Side-chain changes in a minibinder against a CGNR zinc finger protein

The target, a zinc finger CGNR domain-containing protein from Nocardiaceae: MDWNWLGDHFALDVVNTVQLQRGTYVELIASAADLQEWAGLQGARVPETIPADADVDRFRLTRDHMLTLLRAVASDMEVPGDSVDHIDDIARRHPVTRRLDLGGGGGVGHVVGTSDPVDAIRARAASAVIDLLNGPDRARLSLCDAPRCGQLFLQDRPNQQWCCSACGNRARAARHHAKEKRGS

The starting binder, a 68-residue minibinder: MEKFLKVIEEMKKSPEDRVSVFYIYDLLKKNKDVDEEDIEDLMQYMDKKGLYFVTIEEFIKIVEKVVN

Predicted structure:
Amino acid sequence: MDWNWLGDHFALDVVNTVQLQRGTYVELIASAADLQEWAGLQGARVPETIPADADVDRFRLTRDHMLTLLRAVASDMEVPGDSVDHIDDIARRHPVTRRLDLGGGGGVGHVVGTSDPVDAIRARAASAVIDLLNGPDRARLSLCDAPRCGQLFLQDRPNQQWCCSACGNRARAARHHAKEKRGS
Amino acid sequence: MEKFLKVIEEMKKSPEDRVSVFYIYDLLKKNKDVDEEDIEDLMQYMDKKGLYFVTIEEFIKIVEKVVN
Repeated sequence: MDWNWLGDHFALDVVNTVQLQRGTYVELIASAADLQEWAGLQGARVPETIPADADVDRFRLTRDHMLTLLRAVASDMEVPGDSVDHIDDIARRHPVTRRLDLGGGGGVGHVVGTSDPVDAIRARAASAVIDLLNGPDRARLSLCDAPRCGQLFLQDRPNQQWCCSACGNRARAARHHAKEKRGS
Repeated sequence: MEKFLKVIEEMKKSPEDRVSVFYIYDLLKKNKDVDEEDIEDLMQYMDKKGLYFVTIEEFIKIVEKVVN
């Protein structure tokens, strides 16, 4: 897997594991091994080890509700109530609390009330989505419309249309190609 | 519609009333009777409408509307 797009925001690292590409969806978490690979890049935010029999379908269900919610917000569309309910239900069942981490741990400590690794990830994901949408970064949330991307991203500047320059180049090239076909 | 019956039967096994369109996509891709063009048209329609969870009834209506 090429995971070089990770790191902007934990909620985005979760939802961008499925990506729209011209009427297809690319699923990046098809197995427990894929989830383990993804988790290894998240640091202390998620469990270090994902069991081989981990329930990736439960991860993907929460991811899909998160994606629905974030795409609705990014596109200024009506927010689906059942996706809000799913996120709120996770947060209620598996609360995430903060703790001081003044040692060599490097950051904000979190305590998740479940020992199940998938539910721990779902709990942190729900907390991250709630923080994103209740905070100032909500206004920065946008959808990359470049061919073969479909990622959600946080704008660094107003009017940013694509998540990176490579995506912008592909979008401009695709538009030029479409004009040549119609002009013939 | 007949080529979508196996997909619909698998959707009925879901414990939730609404089924993720990404799960439906997986079911469609596994079904040799369903054309790749129909899959692309269905997914584009649902994405354009912001529909990422659907009931079986909604999915059937979408198939009838999008697939000839």

The target's site combines a helical surface (L61, D64, H65, L67, T68, R71 and D82) with a strand-and-loop segment running from V18 to E27. At the start, the binder's F22 bridges the two and its F53 lies against the helical side. All structures and binding outcomes here come from computation, with nothing measured. Each round changes the baseline, the best binder so far.

Round 1 makes N31S, D47E and Y52G. Taken together, they appear to favor predicted binding. E47, in the binder's third helix, keeps the salt bridge to target R71 but leaves target L20. Loop residue Y52 packed on target T68 and R71 and hydrogen-bonded to the latter, whereas glycine only grazes T68. Position 31 has no steady contact either way. Elsewhere, binder E16 gains a hydrogen bond to target H65, but the contacts do not clearly explain the gain. All three changes enter the baseline.

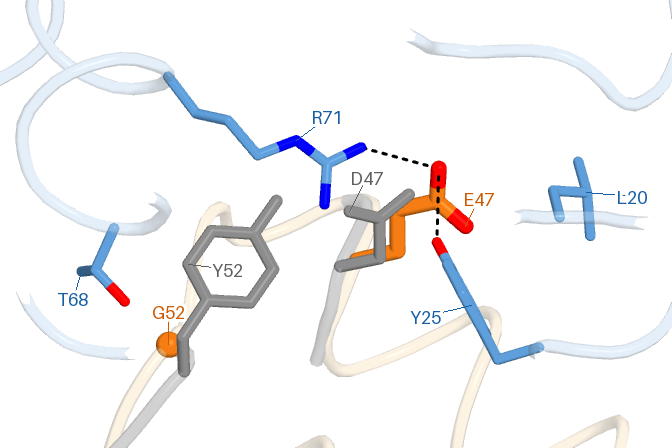
D47E and Y52G near target L20, T68 and R71, with old side chains gray, new ones orange and target residues blue. Throughout, dashed lines are the polar contacts of just the one model drawn; the text counts only contacts that most of the models share.

In round 2, the S20D and F53R substitutions sharply reduce predicted affinity, and the model cannot place the binder reliably. In the baseline, loop residue S20 hydrogen-bonds to target D64, and F53 rests on target L61, D64, H65 and T68. Aspartate would put a negative charge beside an acid, and arginine would put a flexible, charged chain where a flat ring fits. Either could be responsible, and the baseline stands.

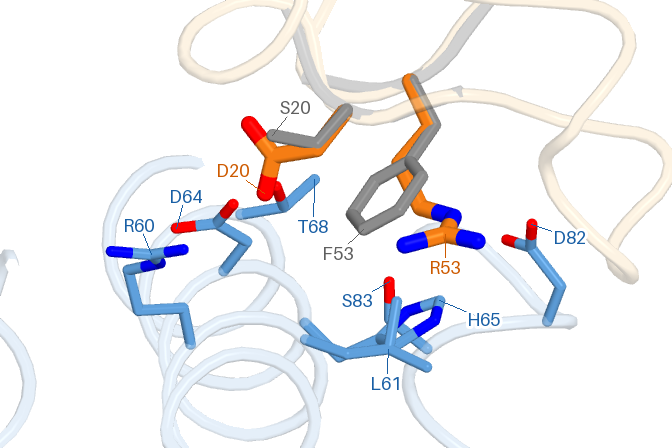
S20D and F53R laid onto the baseline pose, near target L61, D64, H65 and T68.

Round 3 brings Y25N and E40Q, under which interaction with the target is predicted to be favored. In the second helix, binder N25 keeps the tyrosine's packing on target Y25 and its bond to that residue's backbone, but gives up target T24. E40 had no steady contact, while Q40 packs on target G23 and T24 and bonds to the backbone of target R22. Binder K29 also gains hydrogen bonds to target T24 and Y25. Neutral amides plausibly suit this exposed backbone, and both are carried forward.

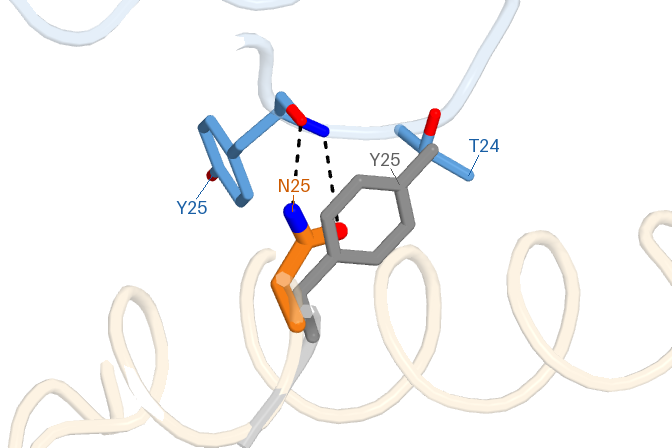
Y25N beside target T24 and Y25.

Round 4 tries M43R and E47S, and the computed verdict is greatly reduced binding. M43 touched only target Y25. Arginine also reaches target L20, G23 and T24 and bonds to the G23 backbone. Serine is too short to do more than brush target Y25 and R71, so the salt bridge goes. The pair may leave too much positive charge near the target's arginines, and neither is kept.

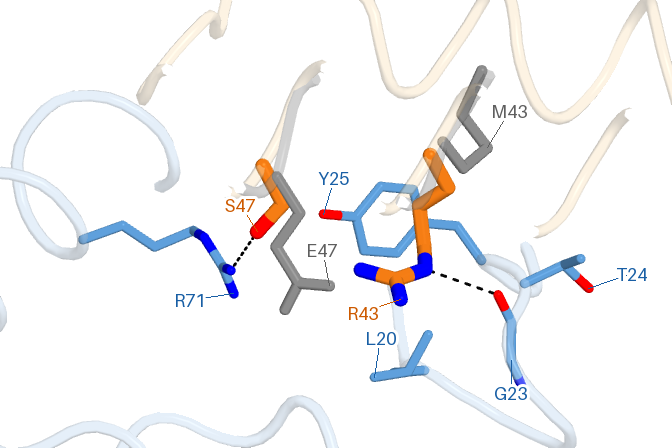
M43R and E47S with target L20, G23, T24, Y25 and R71.

When N25D, I39M and Q40M are modeled in round 5, the complex is destabilized. D25 keeps the asparagine's contacts but adds a negative charge, perhaps unwelcome near target E27. M39 loses most of isoleucine's packing on target T24. M40 still lies on target G23 and T24, but lacks the amide that bonded to the target's R22 backbone. Any of these could contribute, and the baseline holds.

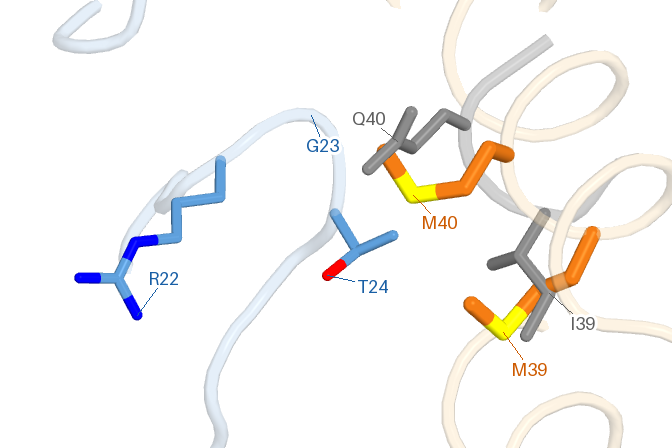
I39M and Q40M beside target R22, G23 and T24.

If the binder is given E47T and G50H, as in round 6, it is predicted to bind about as well as before. Threonine trades the salt bridge to target R71 for packing on target Y25, and loop residue H50 packs on target M77, which glycine scarcely reached. The new packing may offset the loss, or the bridge may be worth little. Either way, losing it seems insufficient to explain round 4. The baseline is unchanged.

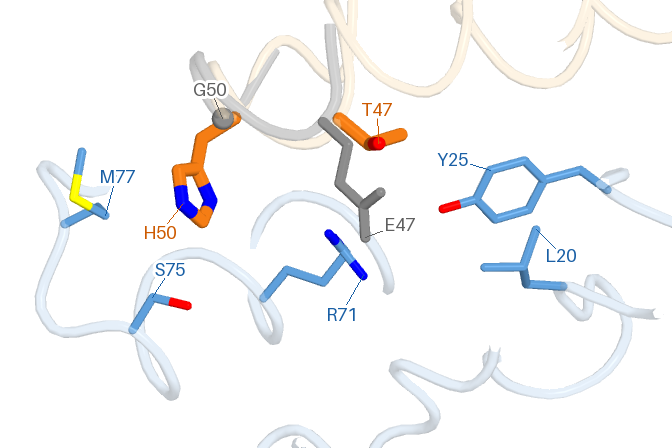
E47T and G50H with target Y25, R71 and M77.

Round 7 makes R18L and F53I, which together appear to strongly disfavor predicted binding. In a binder loop, L18 keeps only a packing contact with target D82, where arginine formed a salt bridge. I53 holds target H65 but loses L61 and D64, suggesting that a compact hydrophobe cannot cover what the ring did. Both are dropped.

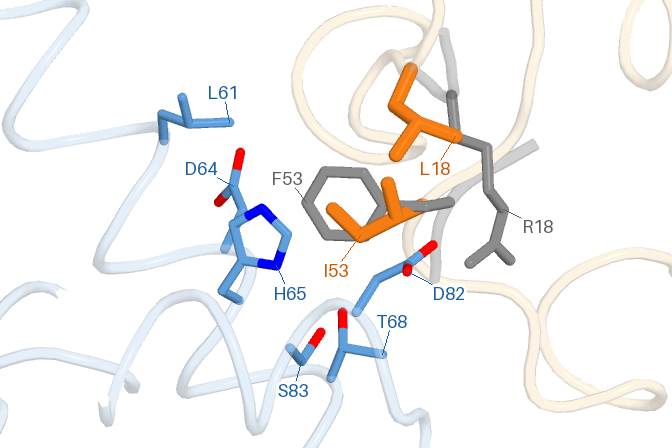
R18L and F53I near target L61, D64, H65 and D82.

In round 8, the G52V and F53Y substitutions greatly reduce predicted affinity, leaving no dependable model of the complex. Valine may restrict a loop where glycine only skimmed target T68. Tyrosine adds a hydroxyl that may not fit the ring's seat on target L61, D64 and H65. The two effects cannot be separated, and the baseline stays.

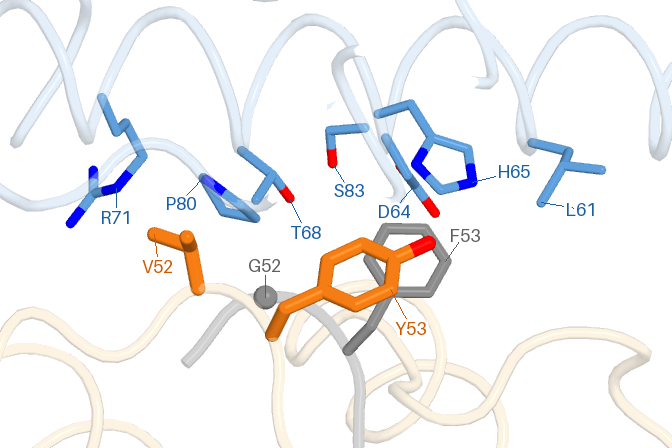
G52V and F53Y by target L61, D64, H65 and T68.

Round 9 combines I39Y, M43Y and F53Q, and interaction is predicted to be strongly disfavored. Y39 swaps packing on target T24 for a hydrogen bond, Y43 spreads from target Y25 onto L20, G23 and T24, and nearby binder Q40 loses its previous contacts. Q53 keeps target H65 and bonds to T68 but leaves L61 and D64. Every replacement of F53 so far accompanies a large loss, which points to the phenyl ring, though none comes alone. Nothing is carried forward.

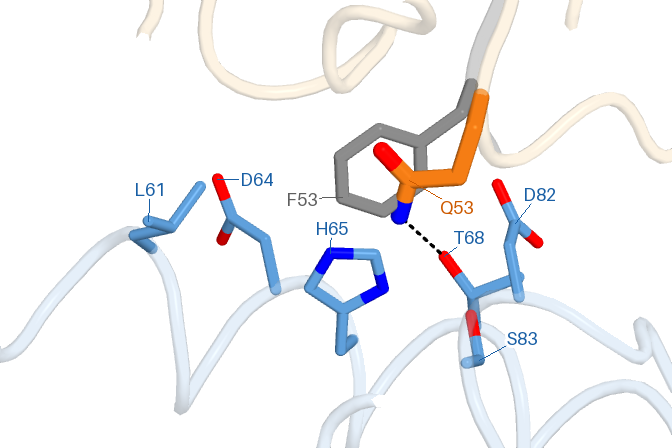
F53Q among target L61, D64, H65 and T68.

For M43V and M46F in round 10, the computed verdict is improved binding. Though smaller than methionine, V43 packs on target G23 and T24 as well as Y25. F46 just reaches target Y25, where M46 had no steady contact. Binder E47 now packs on target L20 and Y25 and hydrogen-bonds to Y25. A compact side chain at 43 may let the helix settle closer, though F46 could share the credit. Both join the baseline.

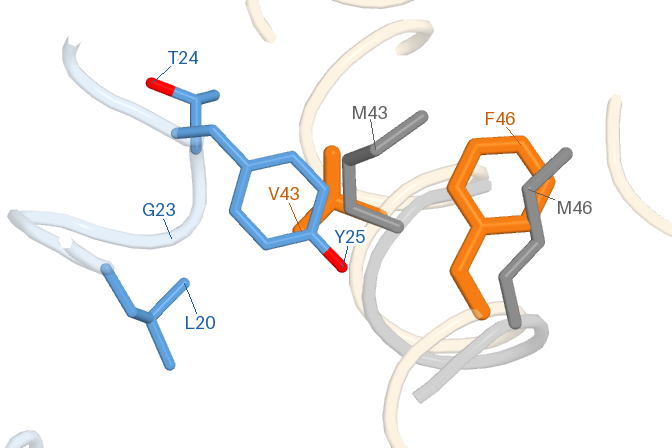
M43V and M46F with target L20, G23, T24 and Y25.

When S20I and E47F are modeled in round 11, the complex is severely destabilized. I20 still touches target D64 but has no hydroxyl to bond with it. F47 packs on target L20, R71 and G150, giving up the R71 salt bridge and the hydrogen bond to target Y25. Nonpolar contact seems a poor exchange for these polar partners, and the baseline remains.

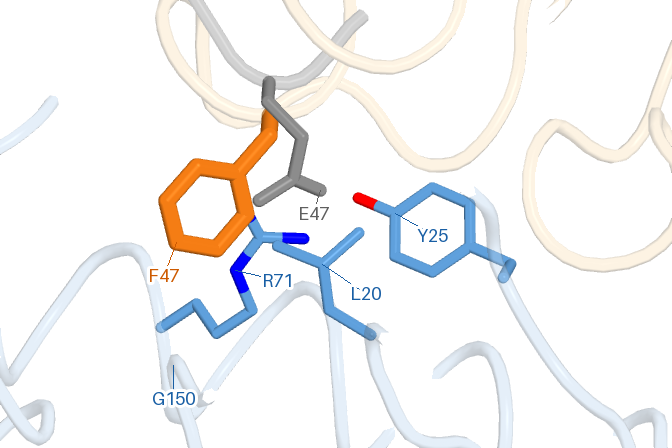
E47F with target L20, Y25, R71 and G150.

Given S20F, F22Y and N25T in round 12, the binder is predicted to bind much worse, and in a different pose. F20 abandons the hydrogen bond to target D64 and takes over the patch F22 occupied, formed by target V18, Y25, D64 and L67. Y22 moves to target R71, and T25 loses steady contact, including the bond to the target's backbone. The new ring may be competing for the patch and shifting the binder out of register. The set is discarded.

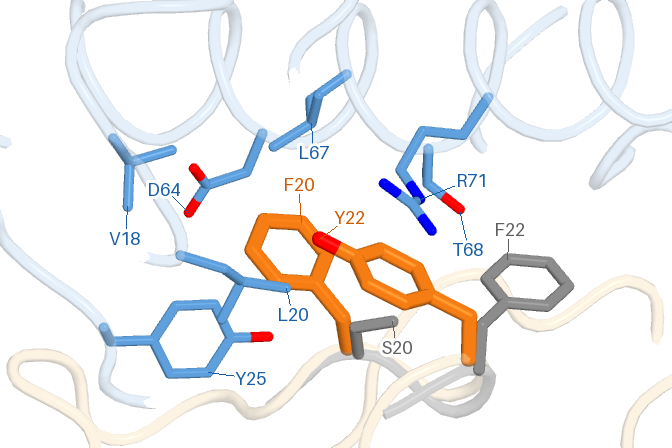
S20F and F22Y near target V18, Y25, D64, L67 and R71, with the old binder laid onto the new pose.

Round 13 makes R18Q and E36H, a pair that appears roughly neutral for predicted binding. Q18 gives up the salt bridge and only skims target D82. Position 36, in the third helix, stays marginal, with histidine brushing target R22 as well as T24. The D82 bridge thus looks dispensable, which casts more suspicion on F53I in round 7. The baseline does not change.

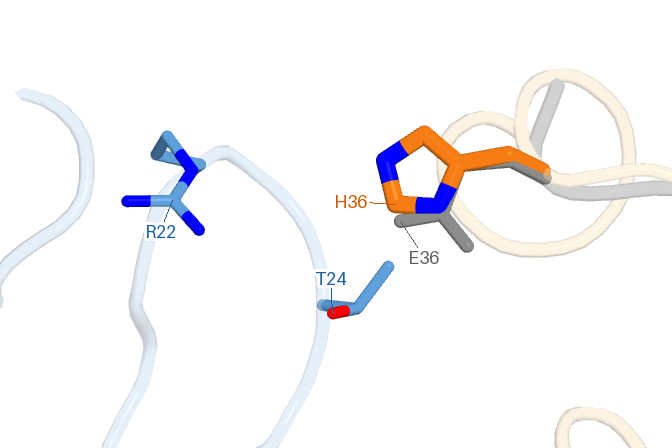
E36H near target R22 and T24.

In round 14, the V21I, V43R and F46M substitutions reduce predicted affinity. I21, in the second helix, loses most of valine's packing on target Y25, and M46 loses the ring's light touch there. R43 again adds target L20 and a bond to the target's G23 backbone. Both arginine variants and the tyrosine variant at 43 make more contacts yet fare worse, hinting that bulk is unhelpful here. The baseline is retained.

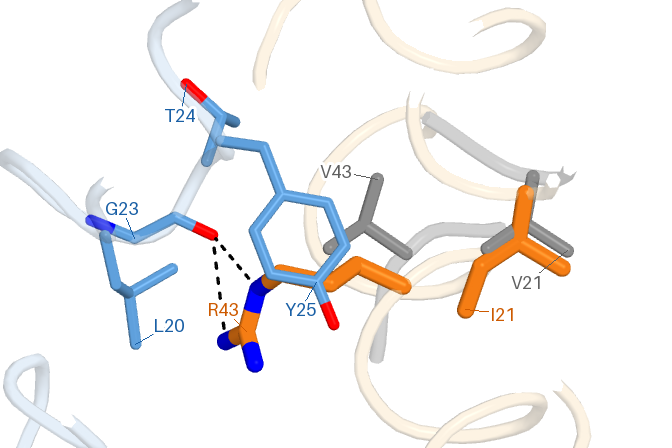
V21I and V43R with target L20, G23, T24 and Y25.

Round 15 brings S20I, F22Y and K29N, under which interaction is predicted to be strongly disfavored, with no reliable pose. Isoleucine cannot supply serine's bond to target D64, and tyrosine adds a hydroxyl at a largely hydrophobic patch. Asparagine may be too short to match lysine's bonds to target T24 and the Y25 backbone. None is kept.

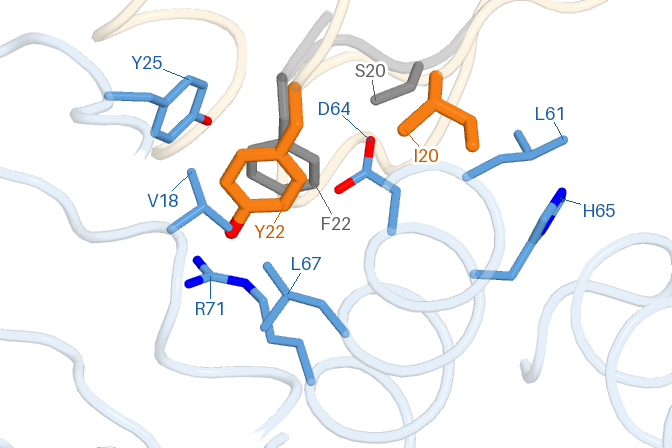
S20I and F22Y laid onto the baseline pose, near target V18, Y25, D64 and L67.

The best design overall is the round 10 baseline, carrying Y25N, N31S, E40Q, M43V, M46F, D47E and Y52G. It is predicted to bind far better than the start, with a confidently modeled interface.

Its sequence: MEKFLKVIEEMKKSPEDRVSVFYINDLLKKSKDVDEEDIQDLVQYFEKKGLGFVTIEEFIKIVEKVVN

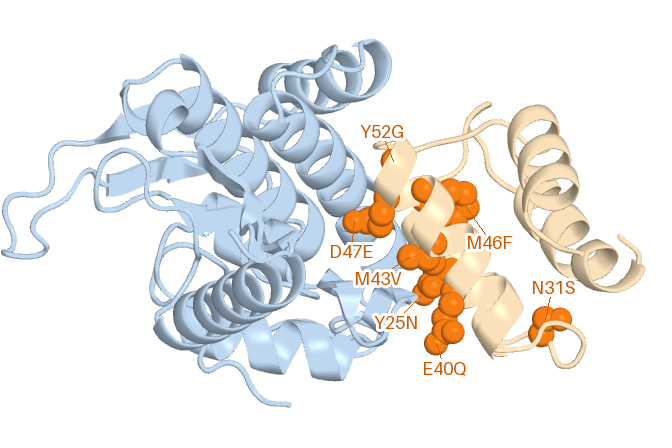
The final complex, with the target pale blue, the binder pale orange and side chains that differ from the start as orange spheres.

Because the changes come in groups, single-position lessons are inferences. The predictions favor two phenylalanines on the binder, F22 on target V18, Y25, D64 and L67, and F53 on target L61, D64, H65 and T68, along with a small hydrogen-bond donor, S20, facing target D64. Along target R22 to Y25, they favor hydrogen-bonding side chains at binder positions 25, 29 and 40 and compact hydrophobes at 21, 39 and 43. Binder E47 suits target Y25 and R71, although its salt bridge, like that from binder R18 to target D82, can be lost without a clear predicted cost. They disfavor acid or bulk at binder position 20, large side chains at 43, and replacing either phenylalanine, even with tyrosine.